# A nanobody against a Marispirochaeta DUF2325 protein

The starting design was a nanobody whose CDR1 and CDR2 loops rested against a DUF2325 domain-containing protein from Marispirochaeta, while CDR3 paired with a strand near the end of the target sequence. Every structure and binding outcome described here was computed rather than measured.

Target sequence: MKIVIAGGIKSMERQYKELSRQHGAKCTLFNRNVPDLAKRIRNANAVIVFTNEVSHKMASNCSKTCKKYSICIRRLSSSSMCKLEQALTEIVSNQKSA

Starting nanobody: QVQLQESGGGLEQPGGSLRLSCATSGVISSLSRVGWYRQAPGKQRELVATFYNDDDTEYADFVEGRFTISRDNAKNTVYLQMNGLRPEDTAVYYCHALLYDARRNVTYDYWGQGTQVTVSS

The predicted pose of the binder on its target:
Amino acid sequence: MKIVIAGGIKSMERQYKELSRQHGAKCTLFNRNVPDLAKRIRNANAVIVFTNEVSHKMASNCSKTCKKYSICIRRLSSSSMCKLEQALTEIVSNQKSA
Amino acid sequence: QVQLQESGGGLEQPGGSLRLSCATSGVISSLSRVGWYRQAPGKQRELVATFYNDDDTEYADFVEGRFTISRDNAKNTVYLQMNGLRPEDTAVYYCHALLYDARRNVTYDYWGQGTQVTVSS
């Protein structure tokens, strides 16, 4: 299962990836709006946006992409490891494999 | 529930061709994604080619223009035309579909049983 994280603290990337792995997810981090962000995230199972840590333009880009490509999106006001874990648990519980 | 059934695998010589088919029990246009993955022995499953729900396609870099994904919406069938086969293309090929149910906030991943493609060395 692939998760994209938009925002967060770059020096915490290893911790984000390890926490994701513990929940059965592979994490890719984007801490800024980049060219072709939509094409970079459209193959994800879910996108987590740290709303206080991204520009309005980046948040809008993520929201529009997830709507267009039918991707689950979660918006968090805090990048704490506790809040990230709560979001990962909820996302994983809402993924069904057949 | 979406059910996926692959067919068309087999044994080929290097440079040969195969056409894989994936019959779906669901409407292809309602899926978020539908396409092909492969898994060689001792390797992780990897994307080969997919349709997105805007009809755009994506191919893995290793495809190098040799494979073409296509679909027939009336038959609810997705195809993979494989040309220029190489021994390193030897793998089990899986049909994959993803459906996001926004009302329930649930994402469904559907996998076929796989079809073996073997390219002799």
């Amino acid at each position: 299962m692939k998760i994209v994280i938009a925002g967060g603290i770059k020096s915490m990337e290893r911790q984000y990836k390890e926490l994701s792995r513990q929940h059965g997810a592979k994490c890719t981090l984007f801490n800024r709006n980049v060219p072709d962000l939509a094409k970079r995230i459209r193959n994800a199972n879910a996108v987590i946006v740290f709303t206080n840590e991204v520009s309005h333009k980046m948040a809008s880009n993520c929201s529009k992409t997830c709507k267009k490509y039918s991707i689950c999106i979660r918006r968090l006001s805090s990048s704490s490891m506790c809040k990230l874990e709560q979001a990962l648990t909820e996302i994983v519980s809402n993924q069904k494999s057949a | 529930q979406v059910q996926l059934q692959e067919s068309g695998g087999g044994l080929e010589q290097p440079g040969g061709s195969l056409r894989l088919s994936c019959a779906t029990s669901g409407v292809i246009s309602s899926l978020s994604r539908v396409g092909w993955y492969r898994q060689a022995p001792g390797k992780q499953r990897e994307l080969v080619a997919t349709f997105y729900n805007d009809d755009d396609t994506e191919y893995a870099d290793f495809v190098e223009g040799r494979f073409t994904i296509s679909r027939d919406n009336a038959k609810n069938t997705v195809y993979l035309q494989m040309n220029g086969l190489r021994p390193e293309d030897t793998a089990v090929y899986y049909c994959h579909a993803l459906l996001y149910d926004a009302r329930r906030n649930v994402t469904y991943d559907y996998w076929g049983q796989g079809t073996q493609v073997t390219v002799s060395s």

Numbering is sequential along each chain, without an antibody scheme. Swapped residues always belong to the binder, and the partners they touch to the target. Each mutant was built on, and compared with, the best design so far.

## The loops around the target's Tyr69 and Ser70

Mutant 1 was p.Arg33Ser + p.Asp54Trp + p.Tyr100Val. Arg33 had hydrogen-bonded to the target's Arg42–Ala44 backbone, Asp54 had formed a salt bridge with Lys68, and Tyr100 had lain against Ser70–Cys72. Following these swaps, the binder was predicted to bind much less tightly. No reliable pose emerged, perhaps because charge pairing and packing were disturbed together.

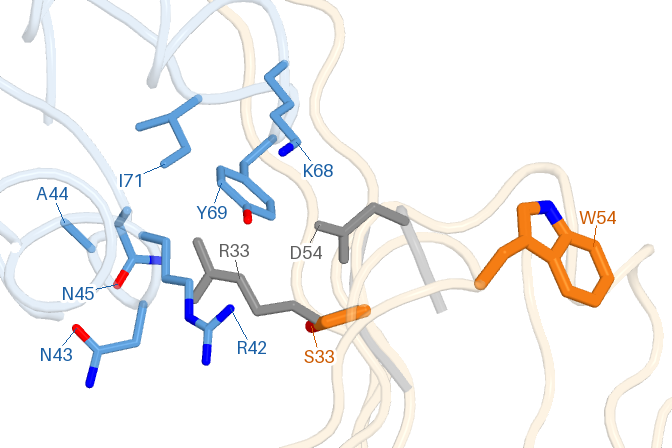
Swaps p.Asp54Trp + p.Arg33Ser overlaid on the earlier pose near Arg42, Asn43 and Lys68, with old side chains gray, new ones orange and target residues blue. Each close-up shows one of several predicted models, with close polar atoms joined by dashes; the text goes by what most predictions agree on, which may be fewer bonds.

Mutant 2 was p.Tyr52Phe + p.Tyr100Trp + p.Tyr110Phe. These tyrosines had packed, respectively, against the target's Arg42, Asn43 and Tyr69, against Ser70–Cys72, and against Ala98. The model indicated a greatly weakened interface and gave no dependable pose. Keeping all three positions aromatic was apparently insufficient.

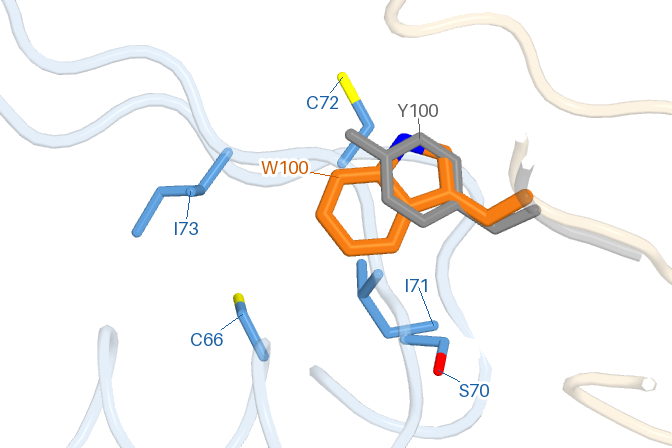
Swap p.Tyr100Trp beside the target's Ser70, Ile71 and Cys72.

Mutant 3, p.Tyr52Phe + p.Asn105Asp, trimmed the hydroxyl from the same Tyr52 and changed an asparagine that grazed the target's Cys72 and Asn94. Predicted affinity fell sharply, and placement became uncertain. The old contacts did not explain so large a loss.

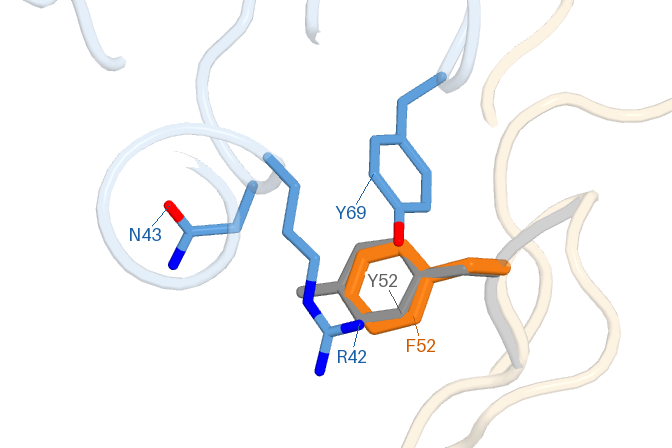
Swap p.Tyr52Phe overlaid on the earlier pose near Arg42, Asn43 and Tyr69.

Mutant 4, p.Asn105Asp + p.Thr107Asn, altered that lightly touching asparagine and a threonine that paired with the backbone of the target's Asn94 and Lys96. It was probably a much weaker binder, with no convincing modelled pose. Suspicion fell on the negative charge at 105, shared with mutant 3, although it was never tested alone.

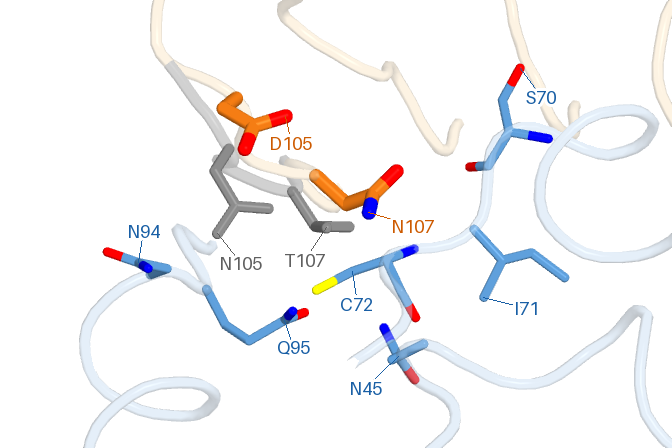
Swaps p.Thr107Asn + p.Asn105Asp overlaid on the earlier pose near Cys72, Asn94 and Gln95.

Mutant 5 was p.Ser32Tyr + p.Tyr100Val + p.Tyr108Asp. Ser32 had brushed the target's Tyr69 and Ser70, Tyr100 had covered Ser70–Cys72, and Tyr108 had leaned on Lys96. The combination was computed to be strongly affinity-reducing and left the pose unresolved. Losing two broad rings may have cost too much packing.

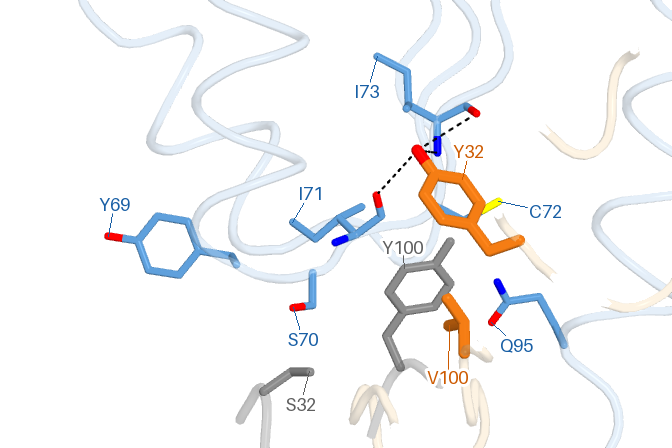
Swaps p.Tyr100Val + p.Ser32Tyr near the target's Tyr69–Cys72.

Mutant 6, p.Tyr100Arg + p.Val106Gly, replaced the ring over Ser70–Cys72 and a valine resting on the target's Lys96. It was expected to bind far less tightly and could not be placed reliably. Arginine may have suited this already basic target poorly, and glycine may have loosened CDR3.

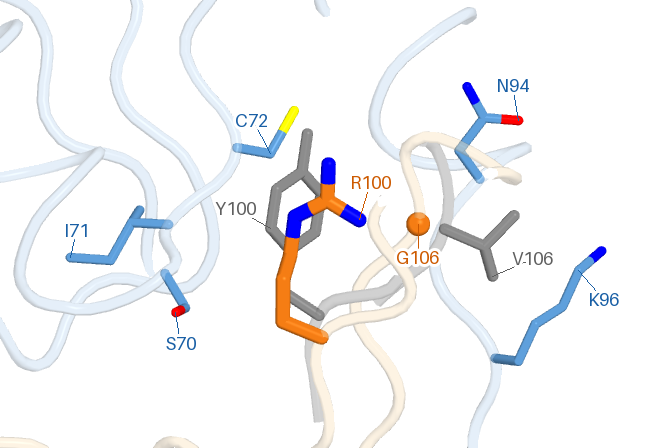
Swaps p.Tyr100Arg + p.Val106Gly overlaid on the earlier pose near Ser70–Cys72 and Lys96.

Mutant 7 was p.Asn53Gln + p.Tyr110Ile. Asn53 had hydrogen-bonded to the target's Ser70 and Lys68 backbone, while Tyr110 had covered Ala98. The modelled interface weakened severely, with no settled pose. Glutamine's extra carbon could have pushed the amide past its partners.

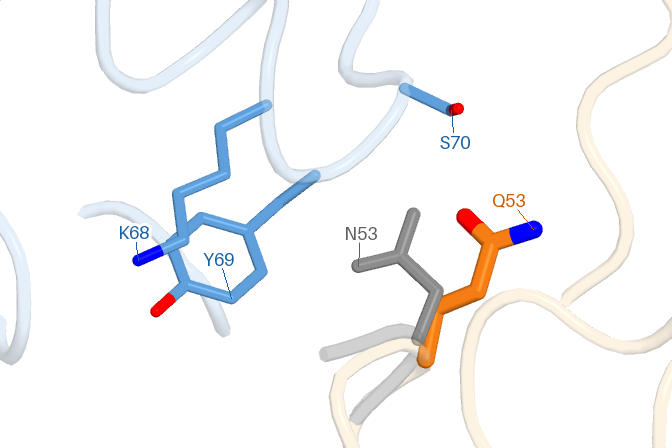
Swap p.Asn53Gln beside the target's Lys68, Tyr69 and Ser70.

## CDR3 along the target's strand, and the neighbouring loops

Mutant 8 was p.Asp54Tyr + p.Thr107Gln + p.Tyr110Phe. Asp54 had bonded to the target's Lys68 and Tyr69, Thr107 had lain along Asn94–Lys96, and Tyr110 had touched Ala98. Predicted affinity dropped steeply, and no trustworthy pose remained. As in mutant 1, removing the acid opposite Lys68 was a plausible contributor.

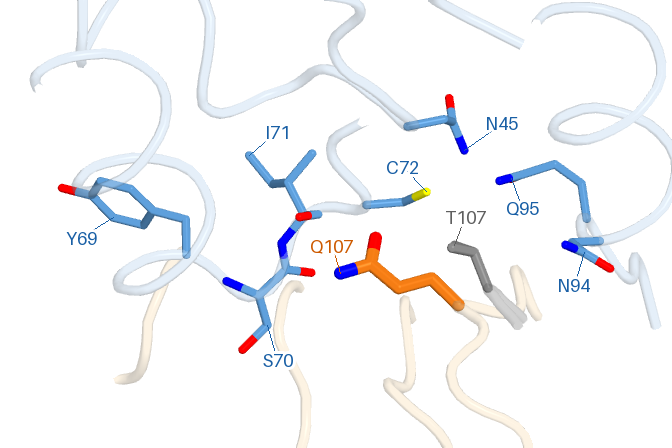
Swap p.Thr107Gln overlaid on the earlier pose near Asn45, Asn94 and Gln95.

Mutant 9 was p.Tyr52Phe + p.Arg104Thr + p.Thr107Asn. Tyr52 had packed against Arg42, Asn43 and Tyr69, Arg104 had lacked a steady partner, and Thr107 had paired with the target's backbone and touched Gln95. This was probably a stronger binder, by prediction, and it became the best design so far.

Phe52 kept its packing, and Thr104 grazed Asn94. Asn107 retained the backbone pairing and added hydrogen bonds to Gln95 and the Asn45 backbone. Elsewhere, the binder's Ser32 bonded to the Ser70 backbone, and its Glu58 engaged Arg42 and Asn43. The new bonds plausibly helped, but no swap could take sole credit. Phe52 and Asn107 had both appeared in poorer mutants, so their company evidently mattered.

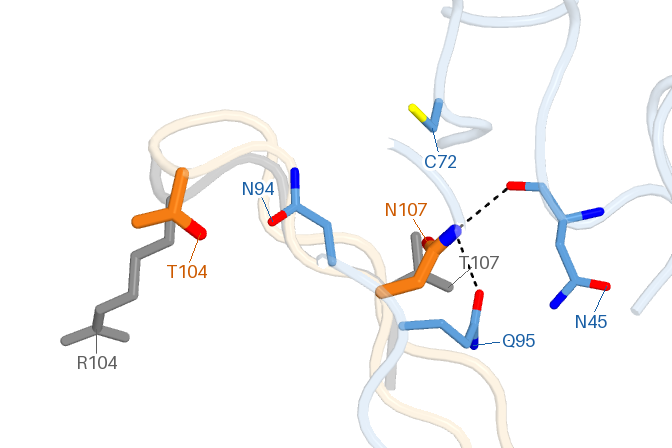
Swaps p.Thr107Asn + p.Arg104Thr near the target's Asn45, Asn94 and Gln95.

Mutant 10, built on mutant 9, was p.Arg33Gln + p.Tyr108Gly + p.Asp109Gly. Arg33 had held the target's Arg42–Ala44 backbone, Tyr108 had touched Lys96, and Asp109 had paired with Lys96 and Ala98. The change was computed to be heavily affinity-reducing, leaving no credible pose. Adjacent glycines may have made the pairing strand too flexible.

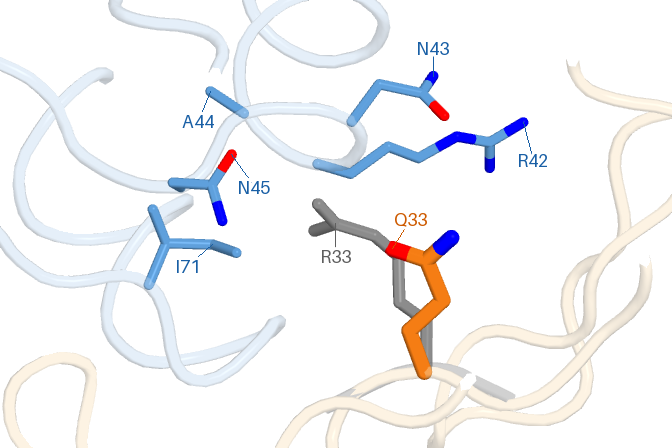
Swap p.Arg33Gln overlaid on the earlier pose near Arg42, Asn43 and Ala44.

Mutant 11 was p.Arg33His + p.Thr104Ser + p.Val106Ile. Besides that backbone-binding arginine, it changed residues grazing the target's Asn94 and packing on Lys96. It was predicted to bind much less tightly. Ile106 still met Lys96, but Ser104 had no steady partner and His33 bonded only to the Arg42 backbone. The pose shifted, costing the binder's Asn53 and Asp54 contacts with Lys68 and Tyr69. Histidine probably lacked arginine's reach and spread of hydrogen-bond donors.

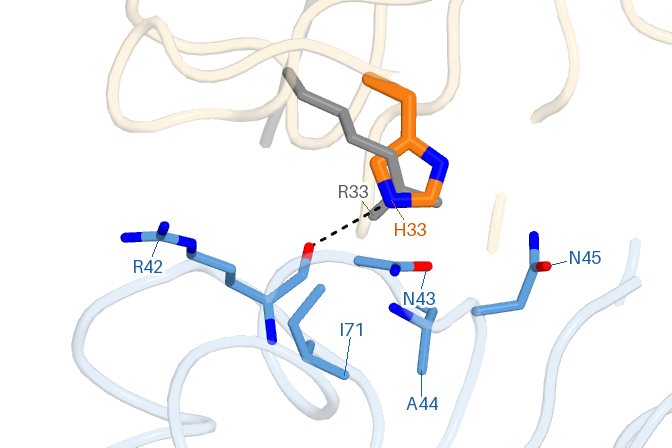
Swap p.Arg33His beside the target's Arg42, Asn43 and Ala44.

Mutant 12 was p.Tyr100His + p.Asp109Pro + p.Tyr110Ser. The tyrosines had covered the target's Ser70–Cys72 and Ala98, while Asp109 had paired with its backbone. The model showed a far weaker interface and no reliable pose. Proline, lacking a backbone NH, probably disrupted the strand pairing.

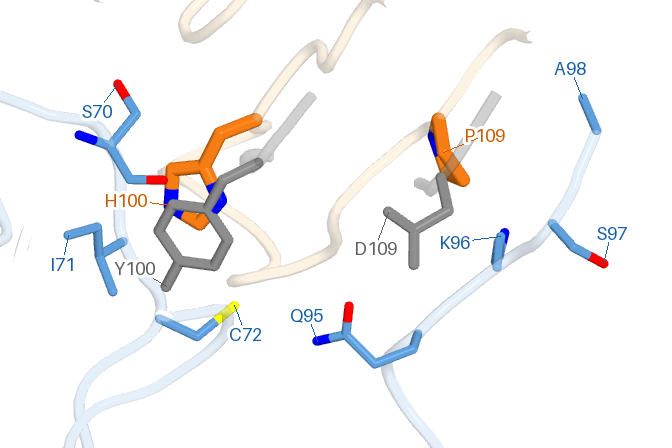
Swaps p.Asp109Pro + p.Tyr100His near the target's Lys96–Ala98 and Ser70–Cys72.

Mutant 13 was p.Phe52Gly + p.Leu98Ile + p.Tyr100Ile. The two rings had packed around the target's Arg42, Asn43 and Tyr69–Cys72, while the binder's Leu98 had skimmed Ala44, Asn45 and Gln95. Computed affinity fell a long way, and the pose was indeterminate. Removing both rings likely left gaps.

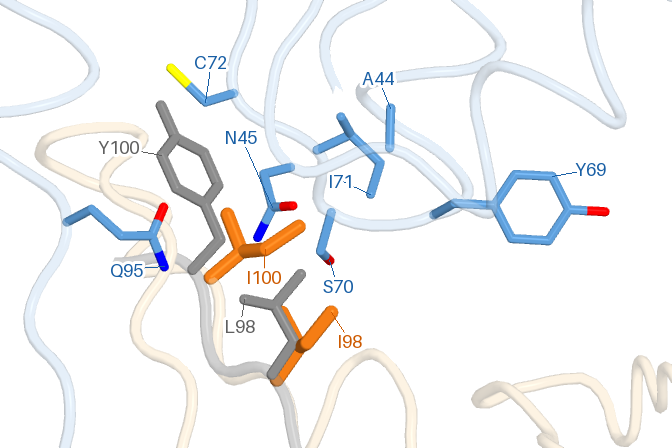
Swaps p.Tyr100Ile + p.Leu98Ile overlaid on the earlier pose near Ala44, Asn45 and Ser70–Cys72.

Mutant 14 was p.Ser32Arg + p.Asn107Ile. Ser32 had hydrogen-bonded to the target's Ser70 backbone, and Asn107 to Gln95 and the Asn45 backbone. This was expected to be a much weaker binder, and its placement was doubtful. Isoleucine could not supply side-chain hydrogen bonds, and arginine may have crowded Ser70.

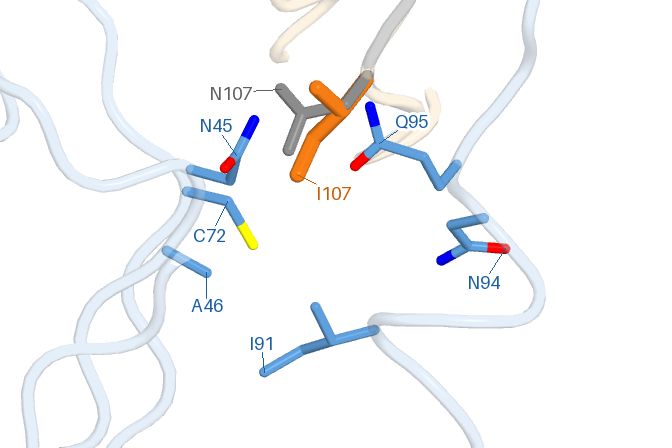
Swap p.Asn107Ile near the target's Asn45, Asn94 and Gln95.

Mutant 15 was p.Asp55Gly + p.Asp109Ser. Asp55 had lacked a steady partner, while Asp109 had bonded to the target's Gln95 and paired with Lys96 and Ala98. The change was predicted to be affinity-enhancing, and this became the best design so far.

Ser109 gave up the Gln95 bond but preserved the backbone pairing, Gly55 made no steady contact, and the binder's Val106 gained packing against Asn94. The acid at 109 thus seemed dispensable. Glycine may have eased the CDR2 turn, but the contacts did not clearly explain the gain.

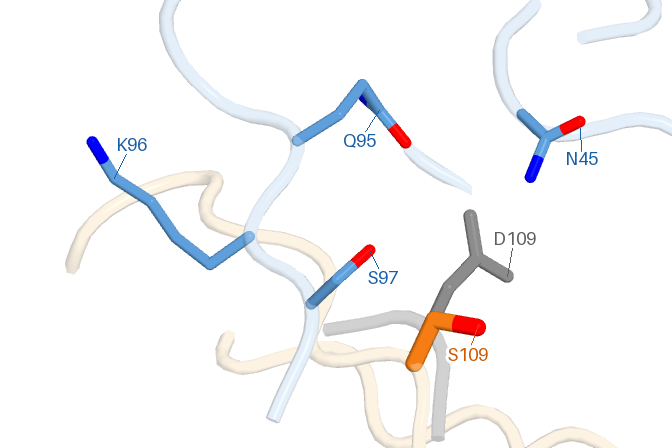
Swap p.Asp109Ser beside the target's Gln95, Lys96 and Ser97.

## The contacts with the target's Arg42 and Ser70

Mutant 16, built on mutant 15, was p.Ser32Val + p.Asp56Trp + p.Glu58Gln. Ser32 had bonded to the target's Ser70 backbone, and both acids had formed salt bridges with Arg42. It was predicted to bind far less tightly, with no dependable pose. Leaving Arg42 without those counter-charges was a likely cause.

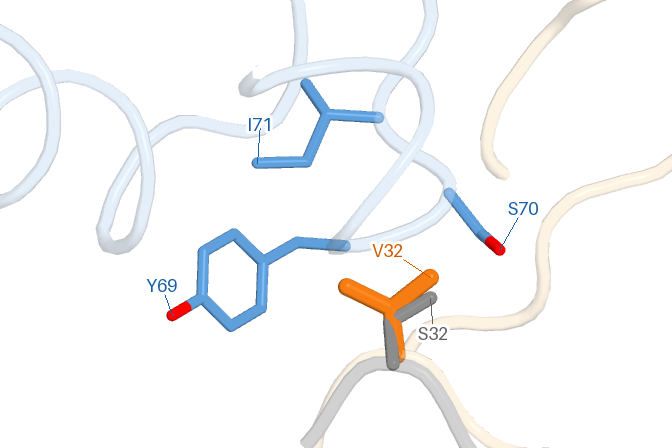
Swap p.Ser32Val near the target's Tyr69, Ser70 and Ile71.

Mutant 17, p.Tyr100Gln + p.Tyr108Phe, changed the rings on the target's Ser70–Cys72 and Lys96. The modelled interface weakened greatly. Phe108 still packed on Lys96, whereas Gln100 touched and hydrogen-bonded to Ser70 but lost Ile71 and Cys72. The binder's Ser32, Arg33 and Asn107 found new bonds around Tyr69 and Ser70, while Arg33 and Phe52 lost packing on Asn43, and Arg33 released Ala44. New hydrogen bonds apparently could not make up for these losses.

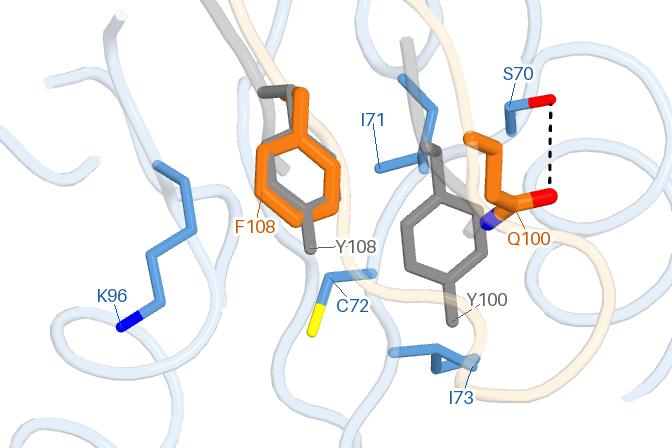
Swaps p.Tyr100Gln + p.Tyr108Phe near the target's Ser70–Cys72 and Lys96.

Mutant 18 was p.Ser32Asp + p.Glu58Pro + p.Tyr100Asn. Ser32 and Tyr100 had met the target around Ser70, and Glu58 had engaged Arg42 and Asn43. Predicted affinity fell heavily, and no clear pose emerged. Losing both a salt bridge and a ring probably contributed.

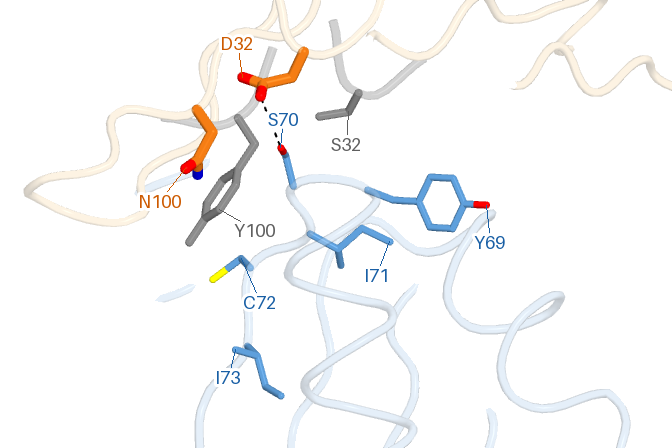
Swaps p.Tyr100Asn + p.Ser32Asp near the target's Tyr69–Cys72.

## The whole interface

The overall best was mutant 15, carrying p.Tyr52Phe + p.Asp55Gly + p.Arg104Thr + p.Thr107Asn + p.Asp109Ser. It was predicted to bind far better than the starting design, through a confidently modelled interface.

Final nanobody: QVQLQESGGGLEQPGGSLRLSCATSGVISSLSRVGWYRQAPGKQRELVATFFNDGDTEYADFVEGRFTISRDNAKNTVYLQMNGLRPEDTAVYYCHALLYDARTNVNYSYWGQGTQVTVSS

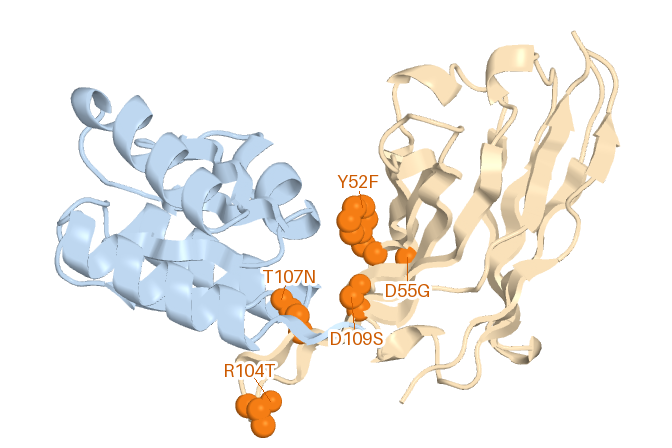
The final complex, with the target pale blue, the binder pale orange and side chains that differ from the start as orange spheres.

Because swaps always came in groups, preferences at single positions remained inferences. The predictions favored a binder with arginine at 33 to reach the target's Arg42–Ala44 backbone, and acids at 54, 56 and 58 opposite Lys68 and Arg42. They favored small polar residues near Ser70, namely Ser32 and Asn53, and rings for packing: Phe52 against Arg42, Asn43 and Tyr69, and Tyr100 across Ser70–Cys72. Every mutant replacing Tyr100 fared much worse.

Along the target's Asn94–Ala98 stretch, the predictions favored backbone pairing through Asn107 and Ser109, with an amide at 107 to reach Asn45 and Gln95, and packing from Val106, Tyr108 and Tyr110. They disfavored combinations that put glycine or proline into this part of CDR3, aspartate at 105 or bulk at 32, or that removed the binder's salt bridges or packing rings.